Designing a minibinder against a Micromonosporaceae STAS domain-containing protein

Target sequence: MTTRELRRVALDGELTIMTAAESKERLLTALPGSGGLRVDLAGVEEIDTAGLQVLLLTRREAESMSLPFELTAPAPGVAAVLALAGLTTAEEQ

Starting binder: SLETTKRALRRVVKLDMKHVKNKKAIRKAYRDIKKATTMEQLRRLLMILLKNAGKMKSMTEEEEDELEEAFEELEEIVEAEQ

Here is the predicted structure of the unmutated complex.
């Protein structure tokens, strides 16, 4: 039995209604078999409510599996919206 | 800061506006963001935006239920700030 590590998924460009279905699939399929999920947001330039829904849904799925869920490196504008939605980041302080 | 968060939330509204059918509610939210003076008000406006954005067509019923629970949790955070 090996200790499983956080699986890193890097998103880039936009996390919006135009990409939400693909982003959801990437994140939700990365959770099974992992030690948790680290979502790297450094490349994300835009987010809308669909993108927020994806992140909220993914966090709940990770919680249901008792796995950690981390968001890293959002740009300041994205970070502000994430904080407003209760989505904390590992590097926000 | 409050102003940074207001600017960011207005950007979310602009992006949502390109895709939502009910533009009247979204335009009202945009105006209300400009008037907001507290983070609590901004969170409540975000809740309105999330509920009015509609559901992605690729979501299952289970995923929709999970989102509703997430919205309830966010509402609890807003109430705790009072």
């Amino acid at each position: 039995m090996t200790t499983r590590e956080l699986r890193r998924v890097a998103l880039d460009g936009e996390l919006t209604i135009m990409t939400a279905a693909e982003s959801k699939e990437r994140l939700l399929t990365a959770l099974p078999g992992s030690g948790g999920l680290r979502v790297d947001l450094a490349g994300v330039e835009e987010i809308d409510t669909a993108g927020l829904q994806v992140l909220l849904l993914t966090r709940r799925e990770a919680e249901s599996m008792s796995l950690p869920f981390e968001l890293t490196a959002p740009a300041p504008g994205v970070a502000a919206v994430l904080a407003l939605a209760g989505l904390t980041t590992a590097e926000e302080q | 800061s409050l102003e940074t968060t207001k600017r960011a939330l207005r950007r979310v509204v602009k992006l949502d506006m390109k895709h939502v059918k009910n533009k009247k509610a979204i335009r009202k939210a945009y105006r209300d963001i400009k008037k907001a003076t507290t983070m609590e008000q901004l969170r409540r406006l975000l809740m309105i935006l999330l509920k009015n954005a509609g559901k992605m067509k690729s979501m299952t019923e289970e995923e929709e239920d999970e989102l509703e629970e997430a919205f309830e949790e966010l509402e609890e955070i807003v109430e705790a700030e009072q």

All structures and binding outcomes here are computed predictions, not measurements.

1. H19N+L50M edits the binder's loop residue H19, which rests against target I17, and L50 in helix 3, which meets target T49 and L52. With the starting design as the incumbent, predicted affinity falls. Both replacements keep those partners and M50 also reaches target L56, so the contacts do not explain the loss.

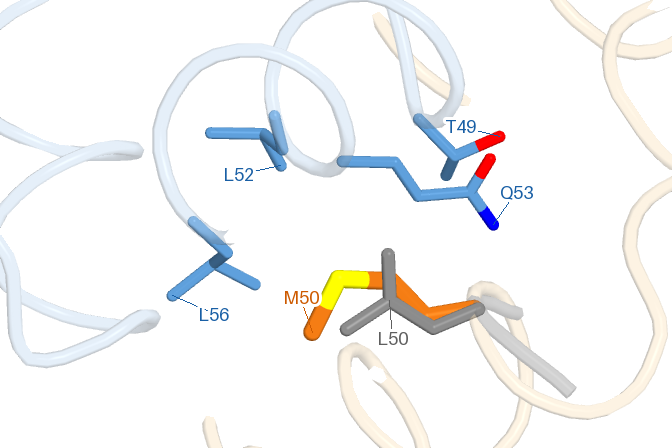
L50M beside target T49, L52, Q53 and L56, with the old side chain gray, the new one orange and target residues blue. Throughout, dashed lines are the polar contacts of just the one model drawn; the text follows the consensus of the predictions, so the two can differ.

2. D16P+E63K replaces D16 in helix 1, which hydrogen-bonds to target T49 while lying near the like-charged D48, and E63 in helix 4, which salt-bridges target K24. Next to the incumbent, this variant is predicted to bind far worse. Neither new residue holds a steady contact. Proline cannot make those hydrogen bonds and may distort the helix, while lysine could repel target K24.

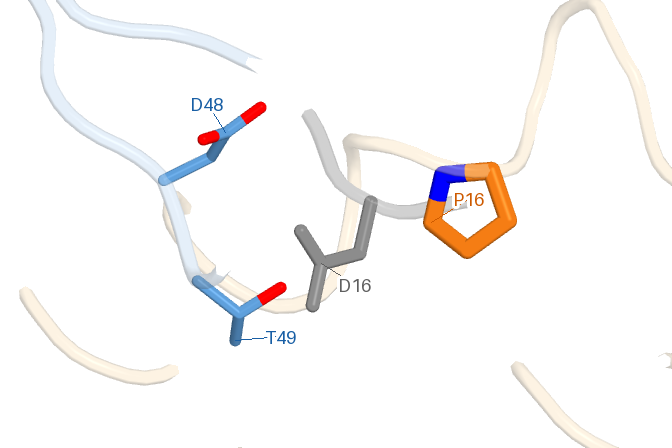
D16P with target D48 and T49.

3. L15N+R43Q changes L15 in helix 1, lying against target E46 and D48, and R43 in helix 3, which touches target L84 and hydrogen-bonds to its backbone. This sequence is predicted to bind more tightly and becomes the incumbent. The pose shifts, N15 hydrogen-bonds to target E46 and the I47 backbone, and Q43 stays against L84 without the hydrogen bond. An amide plausibly suits that acidic loop better than leucine, though either edit could be responsible.

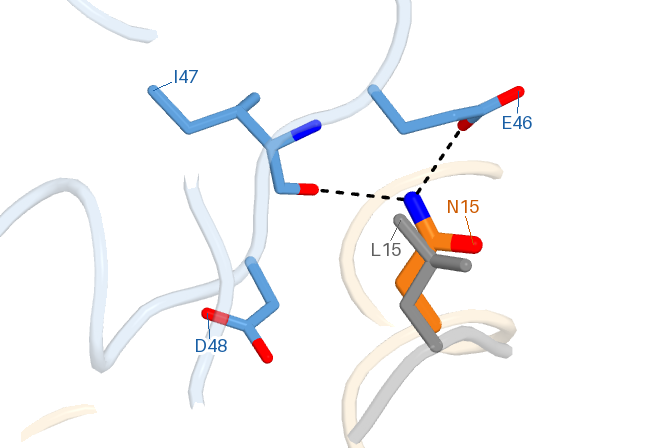
L15N with target E46, I47 and D48.

4. R11A+Q43E+L50I alters R11 in helix 1, the salt-bridge partner of target E46, along with Q43 on target L84 and L50, now at target T49 and Q53. The modeled complex is strongly destabilized. A11 loses the bridge, N15 its bond to E46, and I50 trades target T49 for L52 and L56. Binder K18 picks up E46, apparently without compensating, and E43 puts a charge against a leucine.

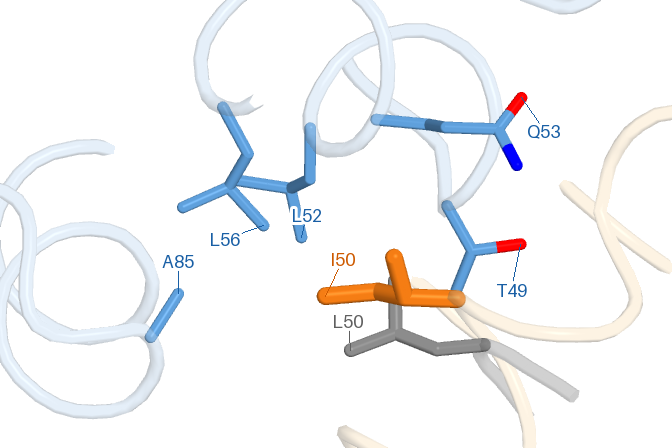
L50I with target T49, L52, Q53, L56 and A85.

5. Q43R+A53H restores arginine beside target L84 and enlarges A53, a loop residue resting on target T49. Against the incumbent, predicted affinity drops sharply. R43 regains its backbone hydrogen bond, but the pose shifts and H53 only grazes target T49 and Q53. The ring may fit poorly where a methyl group sat.

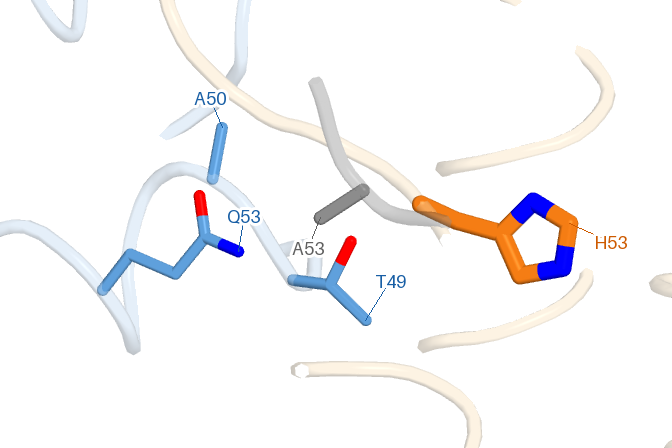
A53H with target T49, A50 and Q53.

6. L46Q+A53N+K57V replaces L46 in helix 3, nestled against target L84 and A85, and loop residues A53 and K57, which touch target T49 and I17 respectively. The variant is expected to bind much worse than the incumbent. Q46 hydrogen-bonds to the target's V81 and A85 backbones, N53 keeps T49, and V57 moves to A20, A50 and V54. Those bonds may not repay putting an amide in a hydrophobic patch.

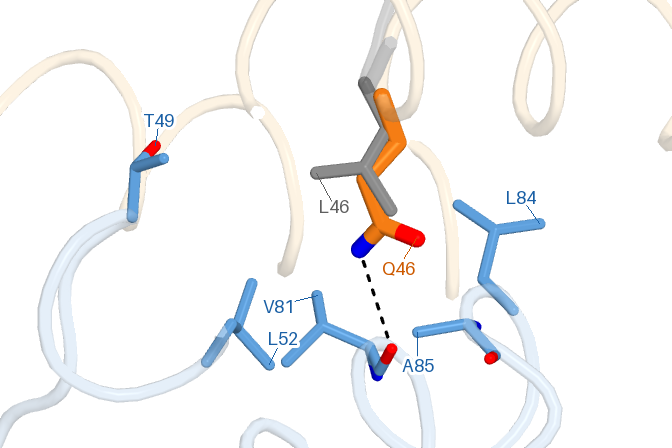
L46Q with target T49, L52, V81, L84 and A85.

7. R11K+L50E+A53G edits the arginine paired with target E46 and two residues touching target T49. This sequence is predicted to bind more loosely. K11 does not sustain the salt bridge, E50 leaves T49 while keeping its backbone bond to target Q53, and G53 makes only glancing contact. Charge alone seems insufficient at binder position 11, and thinner packing around T49 may add to the cost.

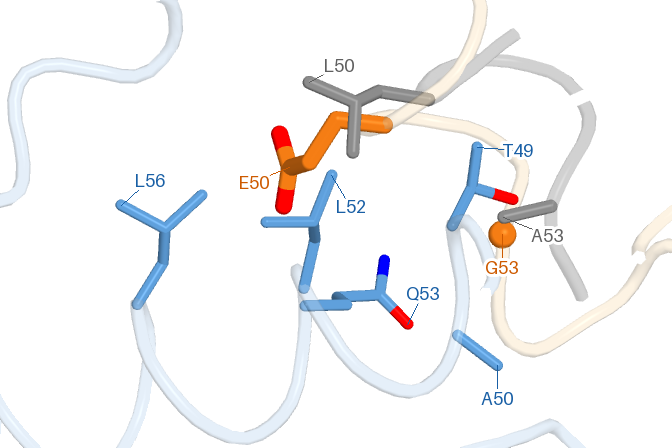
L50E and A53G with target T49, A50, L52, Q53 and L56.

8. A8I+Q43N enlarges A8 in helix 1, which faces target G77, and shortens Q43 at target L84. In the model, the complex is greatly weakened. I8 adds target V81, and N43 swaps packing on L84 for a bond to its backbone. Binder V12 loses target D48 and N15 loses I47, suggesting that the added bulk pushes helix 1 off the acidic loop.

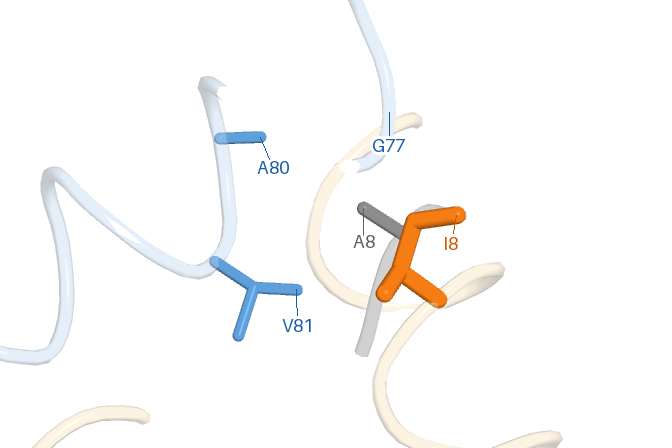
A8I with target G77, A80 and V81.

9. N15R+V20I+S58E replaces N15, bonded to target E46 and I47, and two loop residues without steady target contacts. Computed affinity ends up far below the incumbent's. The pose shifts, I20 remains unengaged, and E58 makes a backbone hydrogen bond with target K24. R15 merely leans on E46 despite the opposite charge, so losing asparagine's hydrogen bonds is a likely cost.

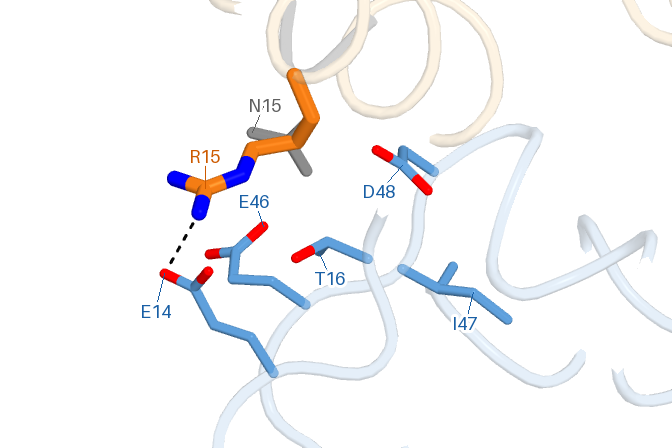
N15R with target E14, T16, E46, I47 and D48.

10. V12I+Q43R enlarges V12 in helix 1, seated against target D48 and V81, and again puts arginine at target L84. Predicted binding is far poorer than the incumbent's. I12 adds target I47 and R43 bonds to the L84 backbone, but binder L49 and A53 leave target T49. Crowding is possible, although this variant and variant 5 share R43, which could contribute to both losses.

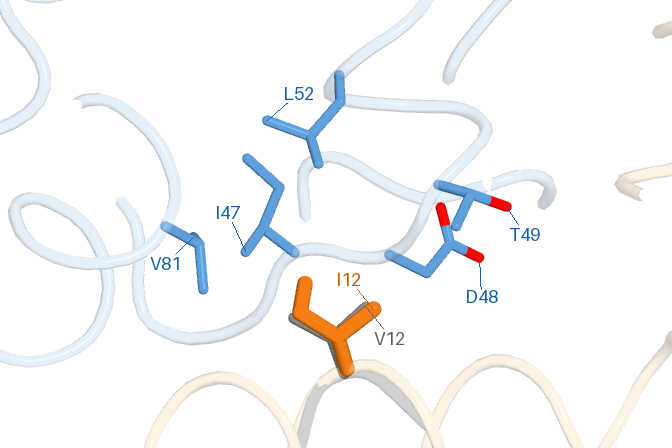
V12I with target I47, D48, T49, L52 and V81.

11. R11Q+V12E changes the partner of target E46 and the valine on target D48 and V81. The sequence is expected to bind much more loosely. The pose shifts and Q11 has no steady partner. E12 hydrogen-bonds to target T49, but placing a carboxylate between D48 and the hydrophobic L52 and V81 is probably costly.

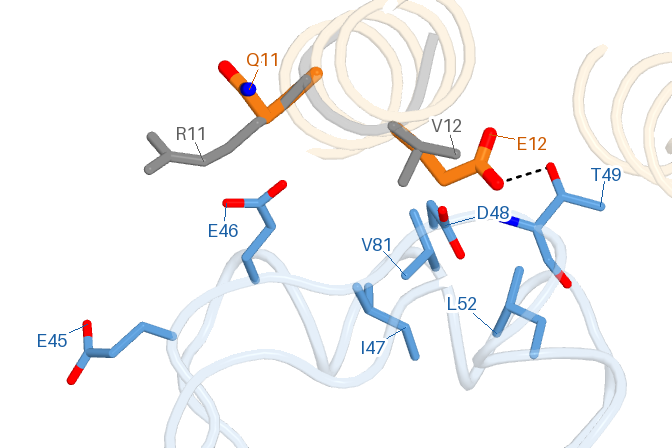
V12E and R11Q with target E45, E46, I47, D48, T49, L52 and V81.

12. A8G+D32I+R44K trims the alanine facing target G77 and changes D32 in helix 2 and R44 in helix 3, neither in steady target contact. The modeled complex is stabilized, and this variant becomes the incumbent. G8 just brushes target G77 and V81, while binder T4 gains target P76 and L50 regains L52. Glycine may let helix 1 settle closer, though I32 and K44, still without contacts, could act through the binder's fold.

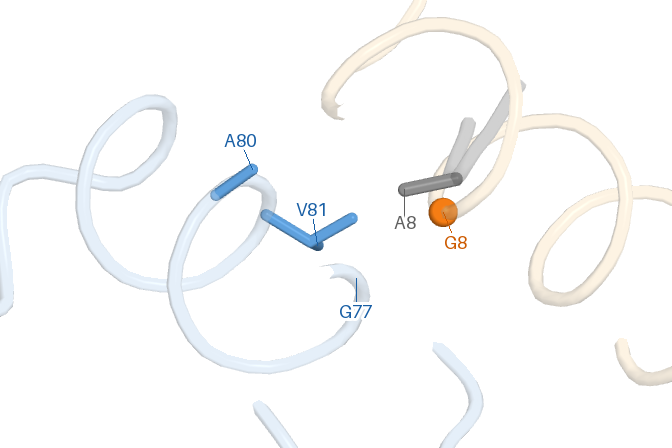
A8G with target G77, A80 and V81.

13. L9K+M39F+L46F edits L9 in helix 1, which touches target L84, M39 in helix 3, which skims it, and L46, on target L84 and A85. Relative to the incumbent, predicted affinity falls steeply. No reliable pose emerges, so the new contacts are unknown. A charge and two aromatic rings may be more than this hydrophobic patch accommodates.

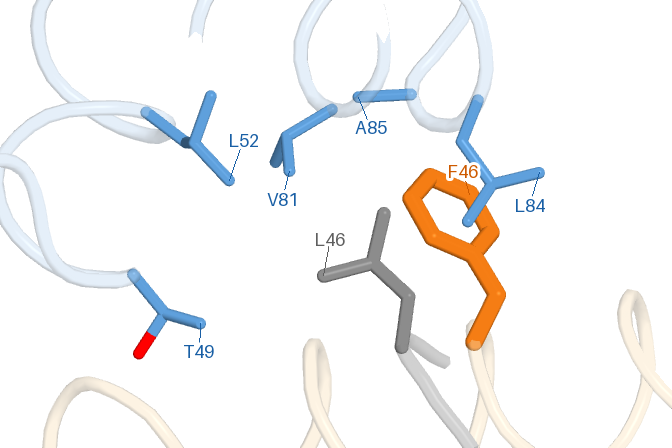
L46F, laid onto the earlier design's pose, with target T49, L52, V81, L84 and A85.

14. D16L+Q43G+L50Y replaces D16 at target T49, Q43, now also bonded to the target L84 backbone, and L50, against target T49, L52 and Q53. The variant is predicted to bind far worse than the incumbent. Its placement is too uncertain to read contacts, but L16 and G43 lack hydrogen-bonding side chains, and tyrosine may be too bulky.

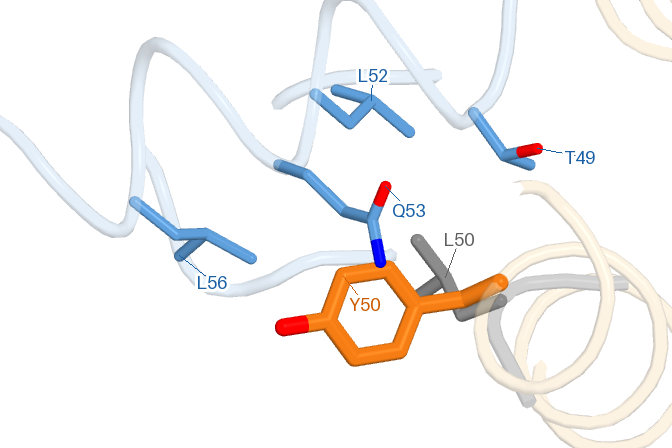
L50Y with target T49, L52, Q53 and L56.

15. L9M+K57R changes the leucine on target L84 and a loop lysine that now only grazes target M18. This sequence is predicted to bind about as tightly, and the incumbent stays. M9 keeps L84 and R57 reaches target I17, while Q43 loses its packing on L84. Methionine appears to supply the hydrophobic surface that leucine did.

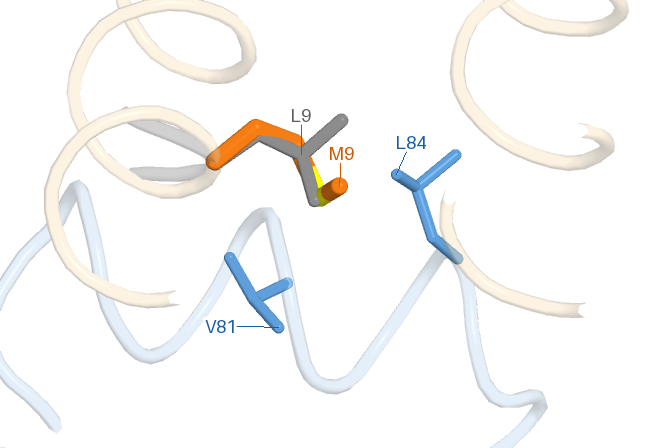
L9M with target V81 and L84.

16. R11H+D16H replaces the salt-bridge partner of target E46 and the aspartate bonded to target T49. The modeled complex is markedly less stable. H11 only brushes target I47, and H16 keeps a hydrogen bond to T49 but loses the one to its backbone. Removing the like charge beside target D48 apparently does not offset these losses.

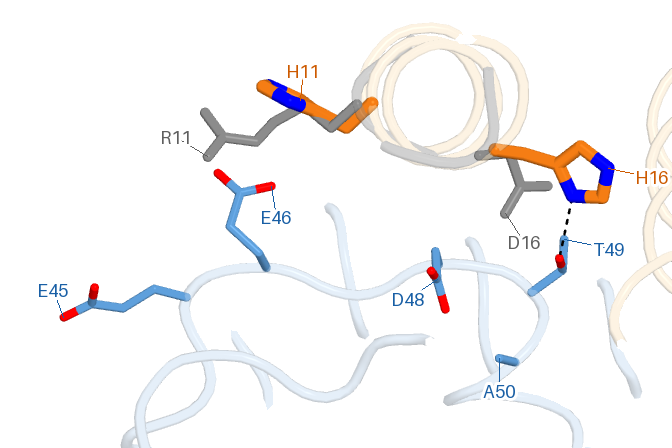
D16H and R11H with target E45, E46, D48, T49 and A50.

The best design is variant 12, carrying A8G+L15N+D32I+R43Q+R44K, and it is predicted to bind far better than the start, with a confidently modeled interface.

Final binder: SLETTKRGLRRVVKNDMKHVKNKKAIRKAYRIIKKATTMEQLQKLLMILLKNAGKMKSMTEEEEDELEEAFEELEEIVEAEQ

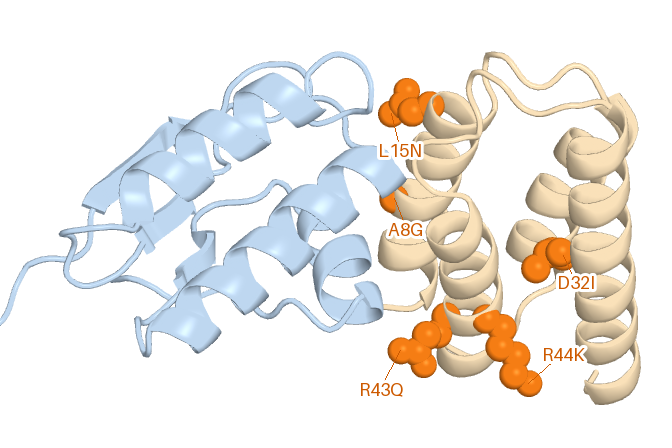
The final complex, with the target pale blue, the binder pale orange and side chains differing from the start as orange spheres.

The predictions favor a binder that meets the target's E46–T49 stretch with well-placed polar groups: R11 for the E46 salt bridge, N15 for E46 and the I47 backbone, and D16 for T49 and its backbone. Nearby, they favor compact side chains, with glycine at binder position 8 opposite target G77, valine at 12 against V81, and alanine at 53 against T49.

The target's L84 and A85 appear to want aliphatic partners, leucine or methionine at binder position 9 and leucine at 46, with Q43 reaching the L84 backbone. Binder L50 covers target T49, L52 and Q53, while T4 and T5 meet target P76 and L84.

The predictions disfavor added bulk at binder positions 8, 12 and 53, charged or aromatic replacements in the hydrophobic contacts, and any tested substitution of R11, D16 or L50. Extra contacts alone do not reliably improve predicted binding. Because every variant combines edits, these preferences for individual positions remain inferences.